Designing a nanobody against TraD

The target is conjugal transfer protein TraD from Gammaproteobacteria: MNNDWLSEKITYISALKNPSDAQKLLLELDQIQYRTPDQEKKLNALIKAEKAIDRANKQKIAVRKLLNAEKEAERKARTRRLIQLGALFEIANLDQRDPAELLGVLLK

The starting nanobody, numbered sequentially rather than by an antibody scheme: QLQLVESGGGLVQAGGSLRLSCTASGSAAVMGWFRQGPGKEREFVAVINLRRSFAYYVDSVKGRFTISRDNAKNTLYLQMNSLKSEDTAVYYCAAKQDVLDSGMYWGKGTRVTVSS

The two are predicted to dock like this:
């Protein structure tokens, strides 16, 4: 069975400074050439758990990218609006006026 | 005590290539490359698990960097292509003798500078 995912995961975990207890057990069981049926059950459960964690992490990254893109788009839209408003104040010669006076005009 | 000696660092223009070498004094189960850029923490670049003969890379170097090993010489290589200014760092060779070891042996590092 070609299991490139498992080979990649084992390689990644082997480079971690502080792997979890579950990840340590995964490495330990992976090294065993002829596993007992109990060891095979444990290995399969650990592989399933790691796959579930990978799927969850991919979703978290995708959601974070989406939220960052929405925040960036909103920030750019706000900046554009402020630039446009500043240009209107310059055209109307309002940039020299007292901020309190301008606030009174705008709040009407 | 596993000793690691890096070589191959230097100054290279953006878009260029460089090959780093790391010679180990003994056997290792895992070997890899880390780097530390100016004002940054040391970060993972690439690792190879020697039992599985499988490599893993950080996303920012995939397709540009290739890790490989010459088992007869106990030497690890990092072929770096399409270099960018953000690749400027001190590159460290690292190794574990056993995959379950809690710590790594580290080389002294070799400096790579990518000019624009």

All structures and binding effects here are computed estimates, and none has been tested by experiment.

1. Judge the V99L mutant: does binding to the target drop? Prediction: Yes, it drops. In the starting nanobody, V99 rests against target S14, L27 and Q31. With leucine there, the binder has no reliable modeled position on the target. Both side chains are hydrophobic, but leucine is longer and branches farther from the backbone, so this spot may be sensitive to shape. The starting sequence remains the working design.

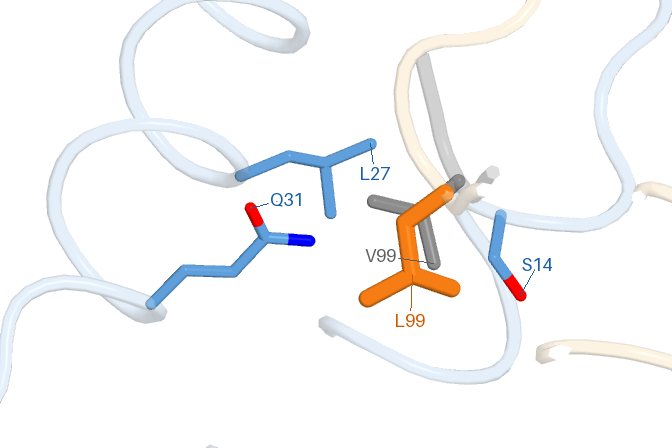
Binder mutation V99L beside target S14, L27 and Q31, with the old side chain gray, the new one orange and target residues blue. In every panel, a dashed line is a polar contact in that particular model; the text follows the consensus of the predictions, so the two can differ.

2. In short, what is the expected effect of N49Y, R51K and Y56Q together? Prediction: They greatly diminish binding. In the working design, N49 touches target T11, R51 forms a salt bridge with target D30 and hydrogen bonds to its backbone, and Y56 lies against target E8, T11 and Y12. The mutant cannot be placed with confidence. Added bulk at 49, altered geometry at 51 or the missing ring at 56 could each contribute, and none is kept.

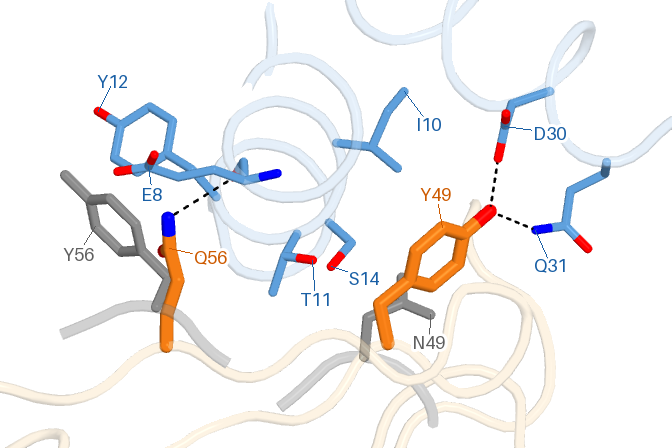
Binder mutations N49Y and Y56Q among target residues including E8, T11 and Y12.

3. Would leaving F54I off the panel mean missing a better binder? Prediction: No, binding declines. Binder F54 leans on target S7 and E8, while its backbone hydrogen bonds to target T11. Isoleucine yields no dependable complex, so there are no new contacts to explain the loss. Its branch next to the backbone may fit poorly beside this target helix. The working design is unchanged.

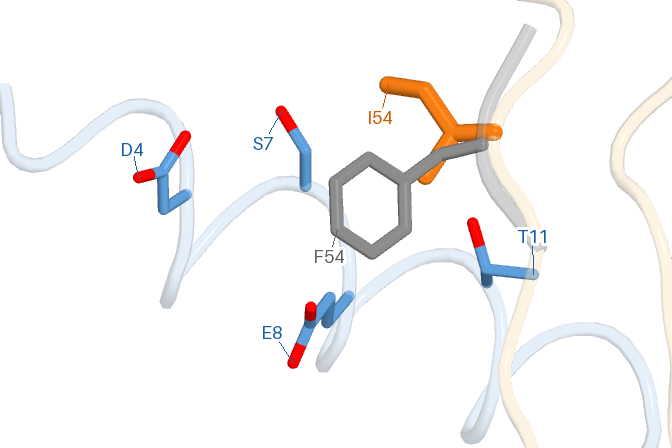
Binder mutation F54I beside target D4, S7, E8 and T11.

4. Good or bad for binding: Y56F? Prediction: Neither, as binding stays about the same. Phenylalanine at binder position 56 covers target E8, T11 and Y12 just as tyrosine does, although binder V99 loses touch with target L27. The mutation removes only a hydroxyl group, which suggests that the ring does the useful work here. With nothing gained, the working design keeps Y56.

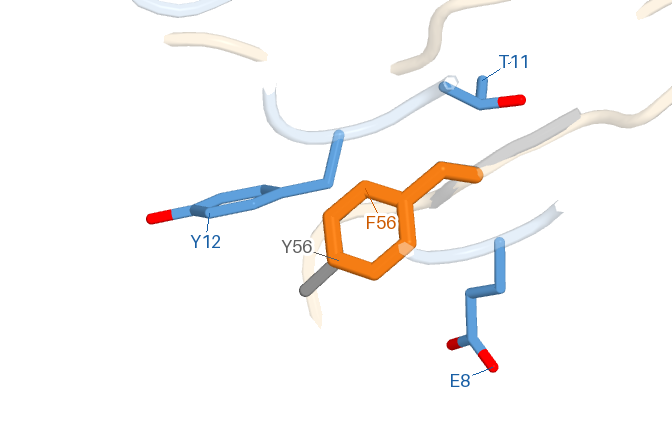
Binder mutation Y56F with target E8, T11 and Y12.

5. Where does the mutant with R51Q, S53N and A55T land relative to the working design? Prediction: Above it. Binder position 51 trades its salt bridge and hydrogen bond with target D30 for a hydrogen bond to target Q31, a natural partner for a neutral amide. Position 53 has no lasting target contact before or after, and 55 only grazes target T11 in both.

Elsewhere, binder V30, F44 and L100 gain contacts with target S14, A15 and Q31, respectively. Binder R52 leaves target L6, and the hydrogen bonds from binder F54 to target T11 and binder K96 to target L16 disappear. The nanobody may be settling a little differently, but no single mutation can be credited. All three enter the working design.

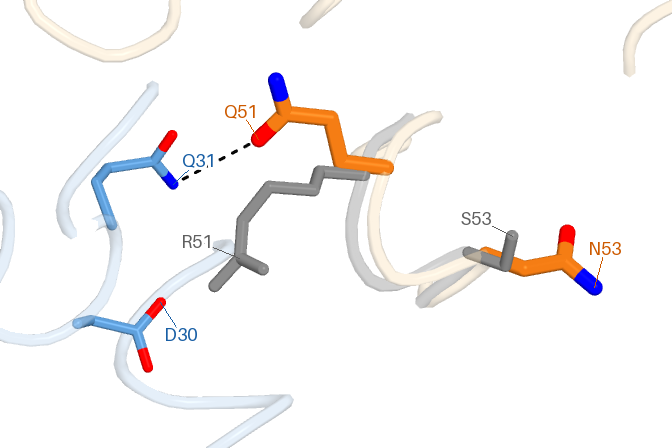
Binder mutations R51Q and S53N, shown with target D30 and Q31.

6. In what direction, if any, would F54Y and M104W move binding? Prediction: It stays about where it is. Binder Y54 keeps phenylalanine's contacts with target S7 and E8 but not D4, and binder W104 meets target A15 as methionine does. Binder V30 also loses target S14. The larger side chains find no new partners, which may be why they bring no benefit. Neither is carried forward.

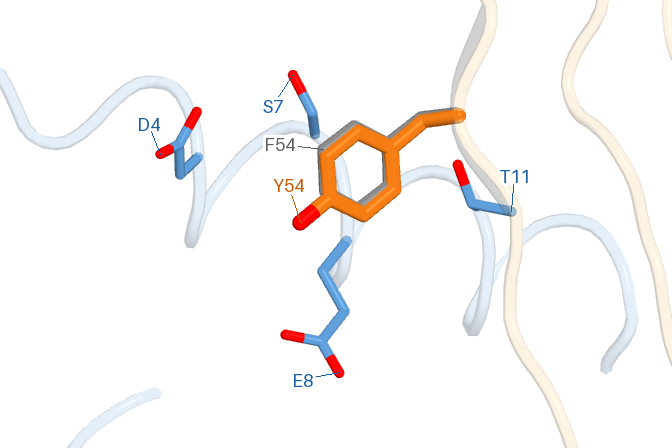
Binder mutation F54Y near target D4, S7, E8 and T11.

7. Judge the mutant with V47Y, Q51T and R52F: does binding drop? Prediction: Yes, it drops sharply. Binder V47 normally sits against target T11 and A15, and binder Q51 hydrogen bonds to target Q31. Binder R52 lies along target S7 and I10, hydrogen bonds to S7 and forms a salt bridge with target D30. No convincing complex emerges for the mutant. Phenylalanine cannot replace that charge pairing, tyrosine may crowd the helix and threonine may fall short of its partner. The working design stands.

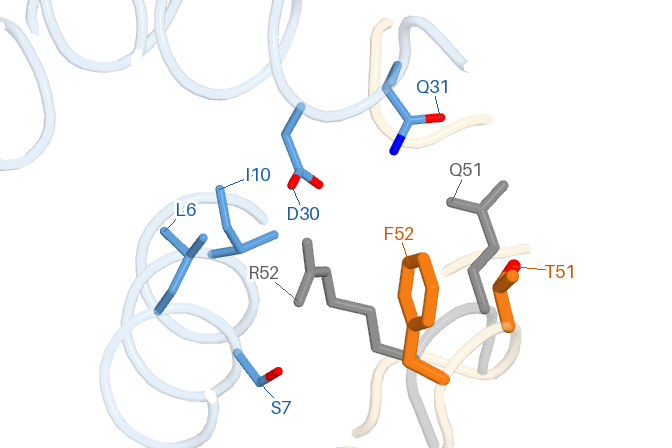
Binder mutations R52F and Q51T laid onto the earlier design's pose, with target L6, S7, I10, D30 and Q31.

8. Briefly, what effect should N49M, R52N and M104I have on binding? Prediction: They weaken it greatly. The working design uses N49 against target T11, R52 against target S7, I10 and D30, and M104 against target A15. The mutant's placement is uncertain. A short, neutral asparagine at 52 cannot form arginine's salt bridge, a plausible cause, though the other mutations may matter as much. All three are set aside.

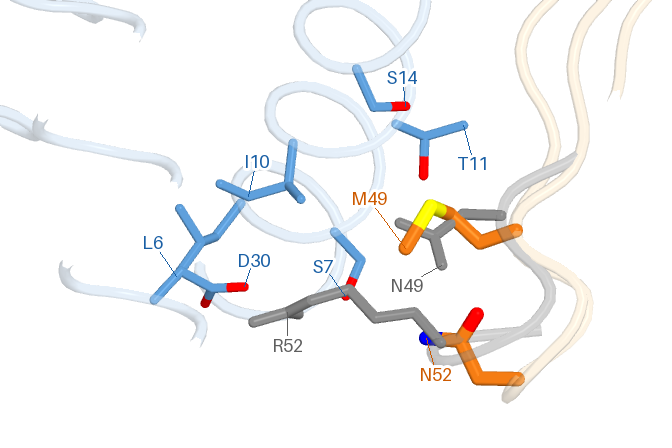
Binder mutations R52N and N49M overlaid on the earlier design's pose, near target S7, I10, T11 and D30.

9. If the mutant with N49I, R52S and F54Q were skipped, would a better binder be missed? Prediction: No, binding declines steeply. These mutations replace binder residues that together touch target D4, S7, E8, I10 and T11, and they remove the positive charge facing target D30. No trustworthy bound arrangement remains. Disturbed packing along the helix and the lost salt bridge are both reasonable suspects. The working design stays as it is.

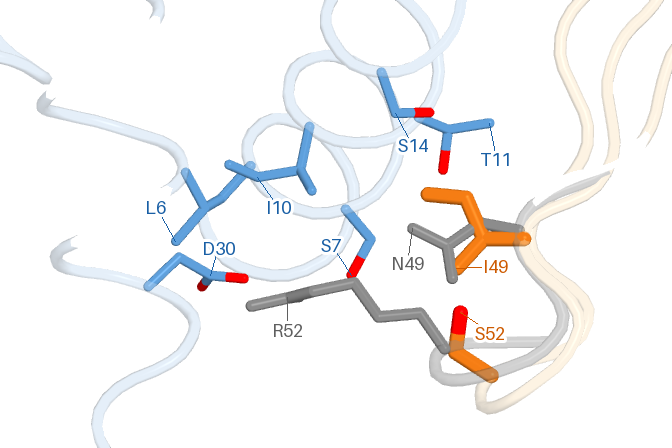
Binder mutations N49I and R52S placed on the earlier design's pose, near target S7, I10, T11 and D30.

10. Good or bad for binding: T55A with M104W? Prediction: Neither good nor bad. Binder position 55 only brushes target T11 as either threonine or alanine, and binder W104 preserves the contact with target A15. Binder V30 loses target S14 and binder L100 loses target Q31, at little apparent cost. Tryptophan at 104 again seems tolerated without adding anything, so the working design retains T55 and M104.

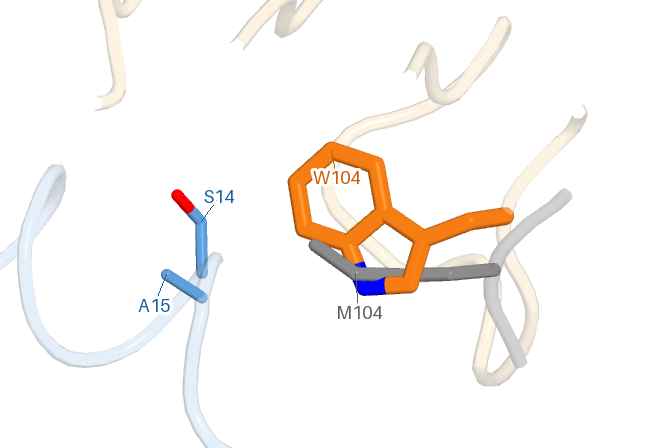
Binder mutation M104W beside target S14 and A15.

11. Where do Q51N, L100W and M104I put the binder relative to the working design? Prediction: Far below it. Before the change, binder L100 nestles against target L27, E28 and Q31, binder Q51 hydrogen bonds to that same Q31, and binder M104 touches target A15. Afterward, the modeled binder has no clear seat. Tryptophan may be too bulky for leucine's place, and asparagine has less reach than glutamine, but their effects cannot be separated from that of M104I. None is adopted.

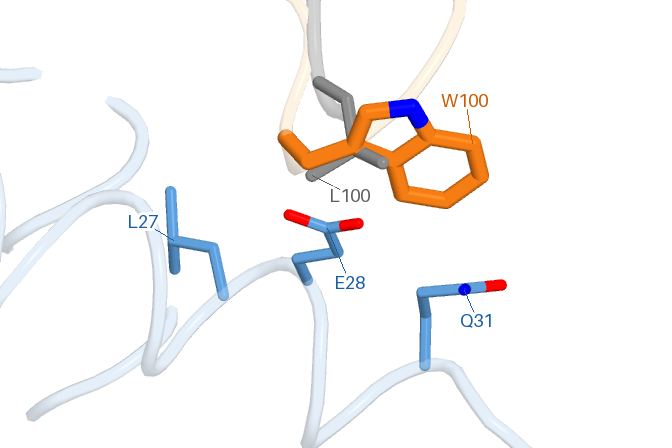
Binder mutation L100W with target L27, E28 and Q31.

12. Which way, if at all, would R52I, Y56F and L100R move binding? Prediction: Downward, by a wide margin. The original binder residues supply the salt bridge to target D30, a ring against target E8 and Y12, and packing against target L27, E28 and Q31. The mutant gives no reliable complex. Because Y56F alone is neutral in an earlier background, suspicion falls on the charge removed at 52 and the charge added at 100. The working design is unaltered.

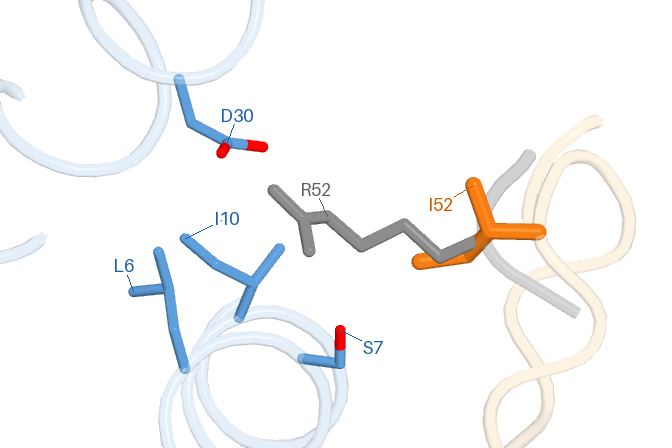
Binder mutation R52I superimposed on the earlier design's pose, with target L6, S7, I10 and D30.

13. Judge the mutant with V47Y, Y56D and L100R: does binding fall? Prediction: Yes, it falls a long way. Binder V47 and Y56 ordinarily cover target E8, T11, Y12 and A15, while binder L100 meets the helix around target L27. The mutant cannot be positioned with any certainty. Aspartate at 56 removes a ring and may repel target E8, and the other mutations put large, more polar groups where compact hydrophobic ones sit. None is retained.

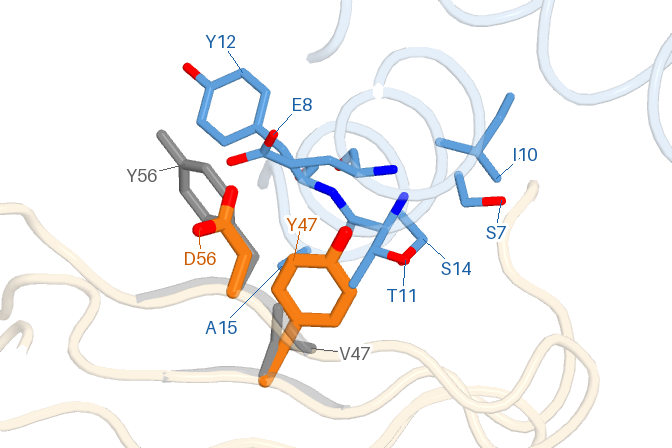
Binder mutations V47Y and Y56D laid onto the earlier design's pose, near target E8, T11, Y12 and A15.

14. What is the expected effect of N49F? Prediction: Much weaker binding. Binder N49 sits against target T11, and with phenylalanine in its place no credible bound structure is found. This single mutation shows that position 49 is sensitive in its own right. A large nonpolar ring may lack room against the helix, or asparagine's amide may help shape the binder locally. N49 stays.

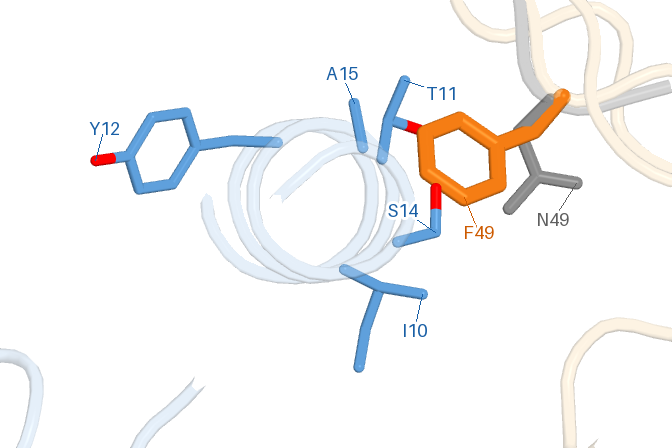
Binder mutation N49F overlaid on the earlier design's pose, with target I10, T11, Y12, S14 and A15.

15. Would passing over the mutant with V47S and Y56I mean missing a better binder? Prediction: No, it binds far less well. Binder V47 contacts target T11 and A15, and binder Y56 contacts target E8 and Y12, whereas the mutant has no well-defined position. Serine offers less hydrophobic surface than valine, and isoleucine lacks tyrosine's flat face, so either could loosen the fit along this helix. The working design keeps both original residues.

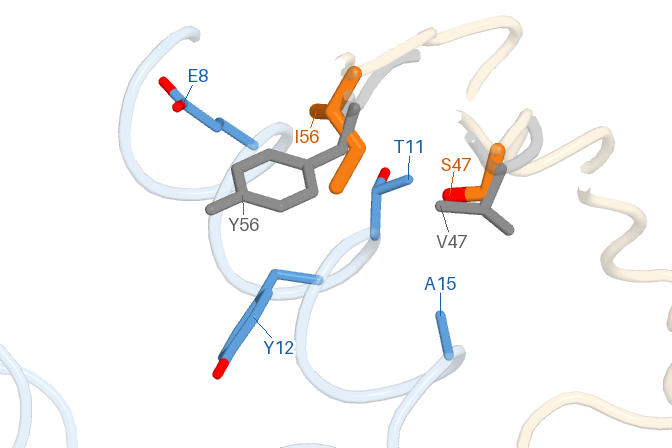
Binder mutations Y56I and V47S beside target E8, T11, Y12 and A15.

16. Good or bad for binding: F54A? Prediction: Good. Binder F54 touches target D4, S7 and E8, whereas A54 touches target N2 and S7. Its neighbors also find partners: binder N53 and T55 both settle against target M1, and the backbone of N53 hydrogen bonds to the backbone of target N2. Removing the ring apparently lets the target's N-terminal loop approach this binder loop, something the bulkier isoleucine and tyrosine may not allow. F54A joins the working design.

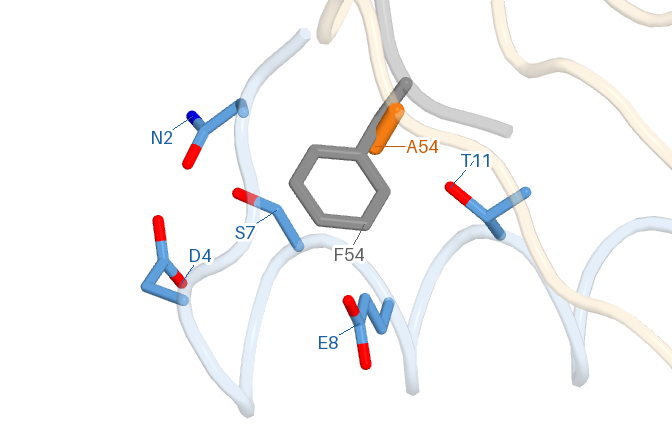
Binder mutation F54A with target N2, D4, S7, E8 and T11.

17. Where does the mutant with R52K and D98H land relative to the working design? Prediction: Above it. Binder K52 preserves the salt bridge to target D30 and the packing against target I10. It gives up arginine's contacts with target S7 and gains a backbone hydrogen bond to target N2. Binder position 98 makes no persistent target contact as either residue. Lysine may suit the nearby target loop while keeping the positive charge, but an indirect contribution from D98H cannot be excluded. Both are carried forward.

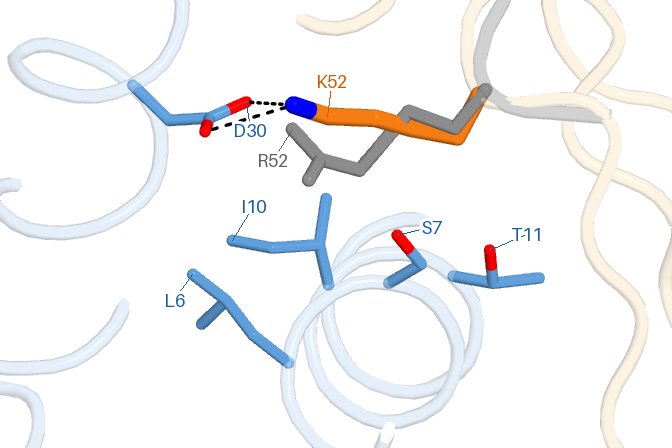
Binder mutation R52K beside target L6, S7, I10, T11 and D30.

18. In what direction, if any, would N49S and K52G move binding? Prediction: Steeply downward. Binder N49 rests on target T11, and binder K52 engages target N2, I10 and D30. With both shortened, the model offers no dependable placement. Glycine removes lysine's charge and hydrocarbon stem and may loosen the loop, while serine may fill the space at 49 poorly. Neither mutation is kept.

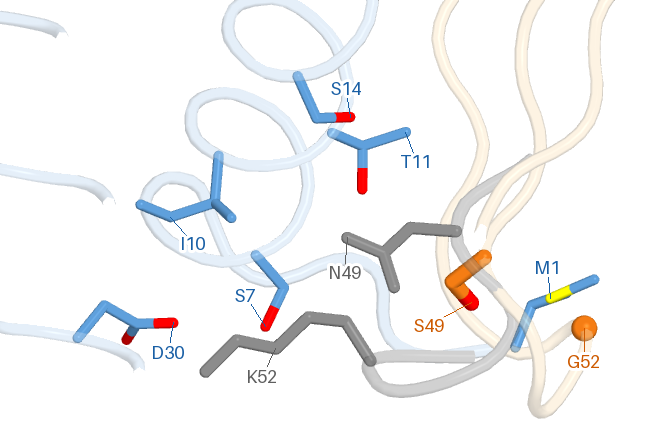
Binder mutations K52G and N49S placed on the earlier design's pose, near target M1, I10, T11 and D30.

19. Judge the mutant with V47Y, K52Y and L100D: does binding drop? Prediction: Yes, it drops heavily. The working design has V47 against target T11 and A15, K52 paired with target D30, and L100 against target L27, E28 and Q31. The mutant's bound position is unresolved. Tyrosine may overfill position 47 and cannot form the salt bridge at 52, while aspartate at 100 may be repelled by target E28. The working design is retained.

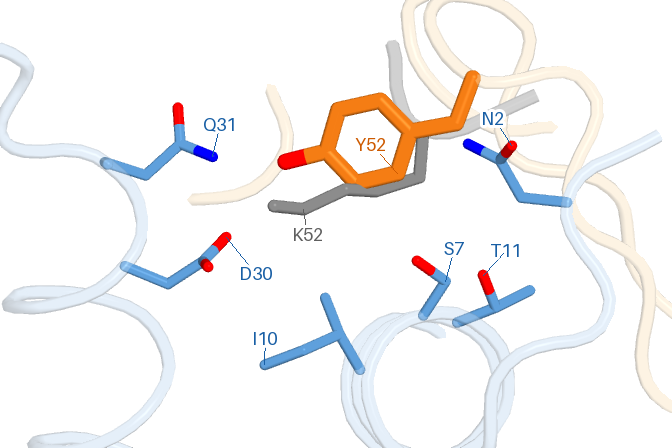
Binder mutation K52Y superimposed on the earlier design's pose, near target N2, S7, I10 and D30.

The best design overall is mutant 17, which carries R51Q, R52K, S53N, F54A, A55T and D98H. It is predicted to bind far better than the starting nanobody, with moderate confidence in the modeled interface.

Its sequence is: QLQLVESGGGLVQAGGSLRLSCTASGSAAVMGWFRQGPGKEREFVAVINLQKNATYYVDSVKGRFTISRDNAKNTLYLQMNSLKSEDTAVYYCAAKQHVLDSGMYWGKGTRVTVSS

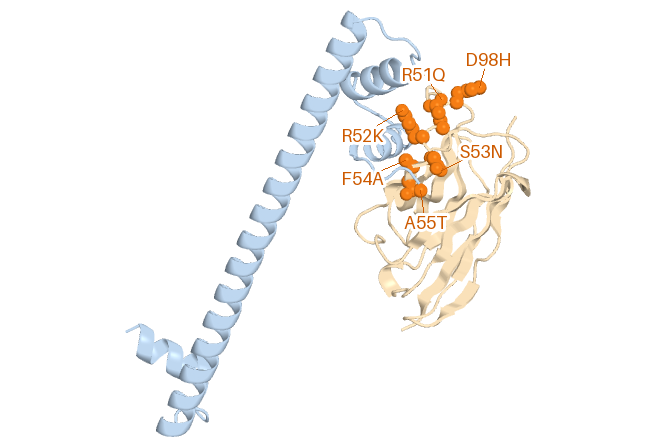
The whole final complex, with the target pale blue, the binder pale orange and side chains that differ from the start as orange spheres.

Against this target, the predictions favor close packing along the helix that carries target E8, T11, Y12 and A15. On the binder, that means a compact hydrophobic valine at 47, asparagine at 49 and an aromatic ring at 56, supported by V30, F44, K96 and M104. Facing target L27 to Q31, they favor binder V99 and L100, a glutamine at 51 that hydrogen bonds to target Q31, and a positive side chain at 52 that pairs with target D30. A small alanine at binder position 54 appears to let N53 and T55 engage the target's N-terminal loop.

The predictions disfavor phenylalanine at binder position 49, isoleucine at 54 and leucine at 99, each tested alone. They also argue against removing the charge at 52 or the ring at 56, placing tyrosine or serine at 47, and putting bulky or charged residues at 100, although those warnings come only from combined mutations.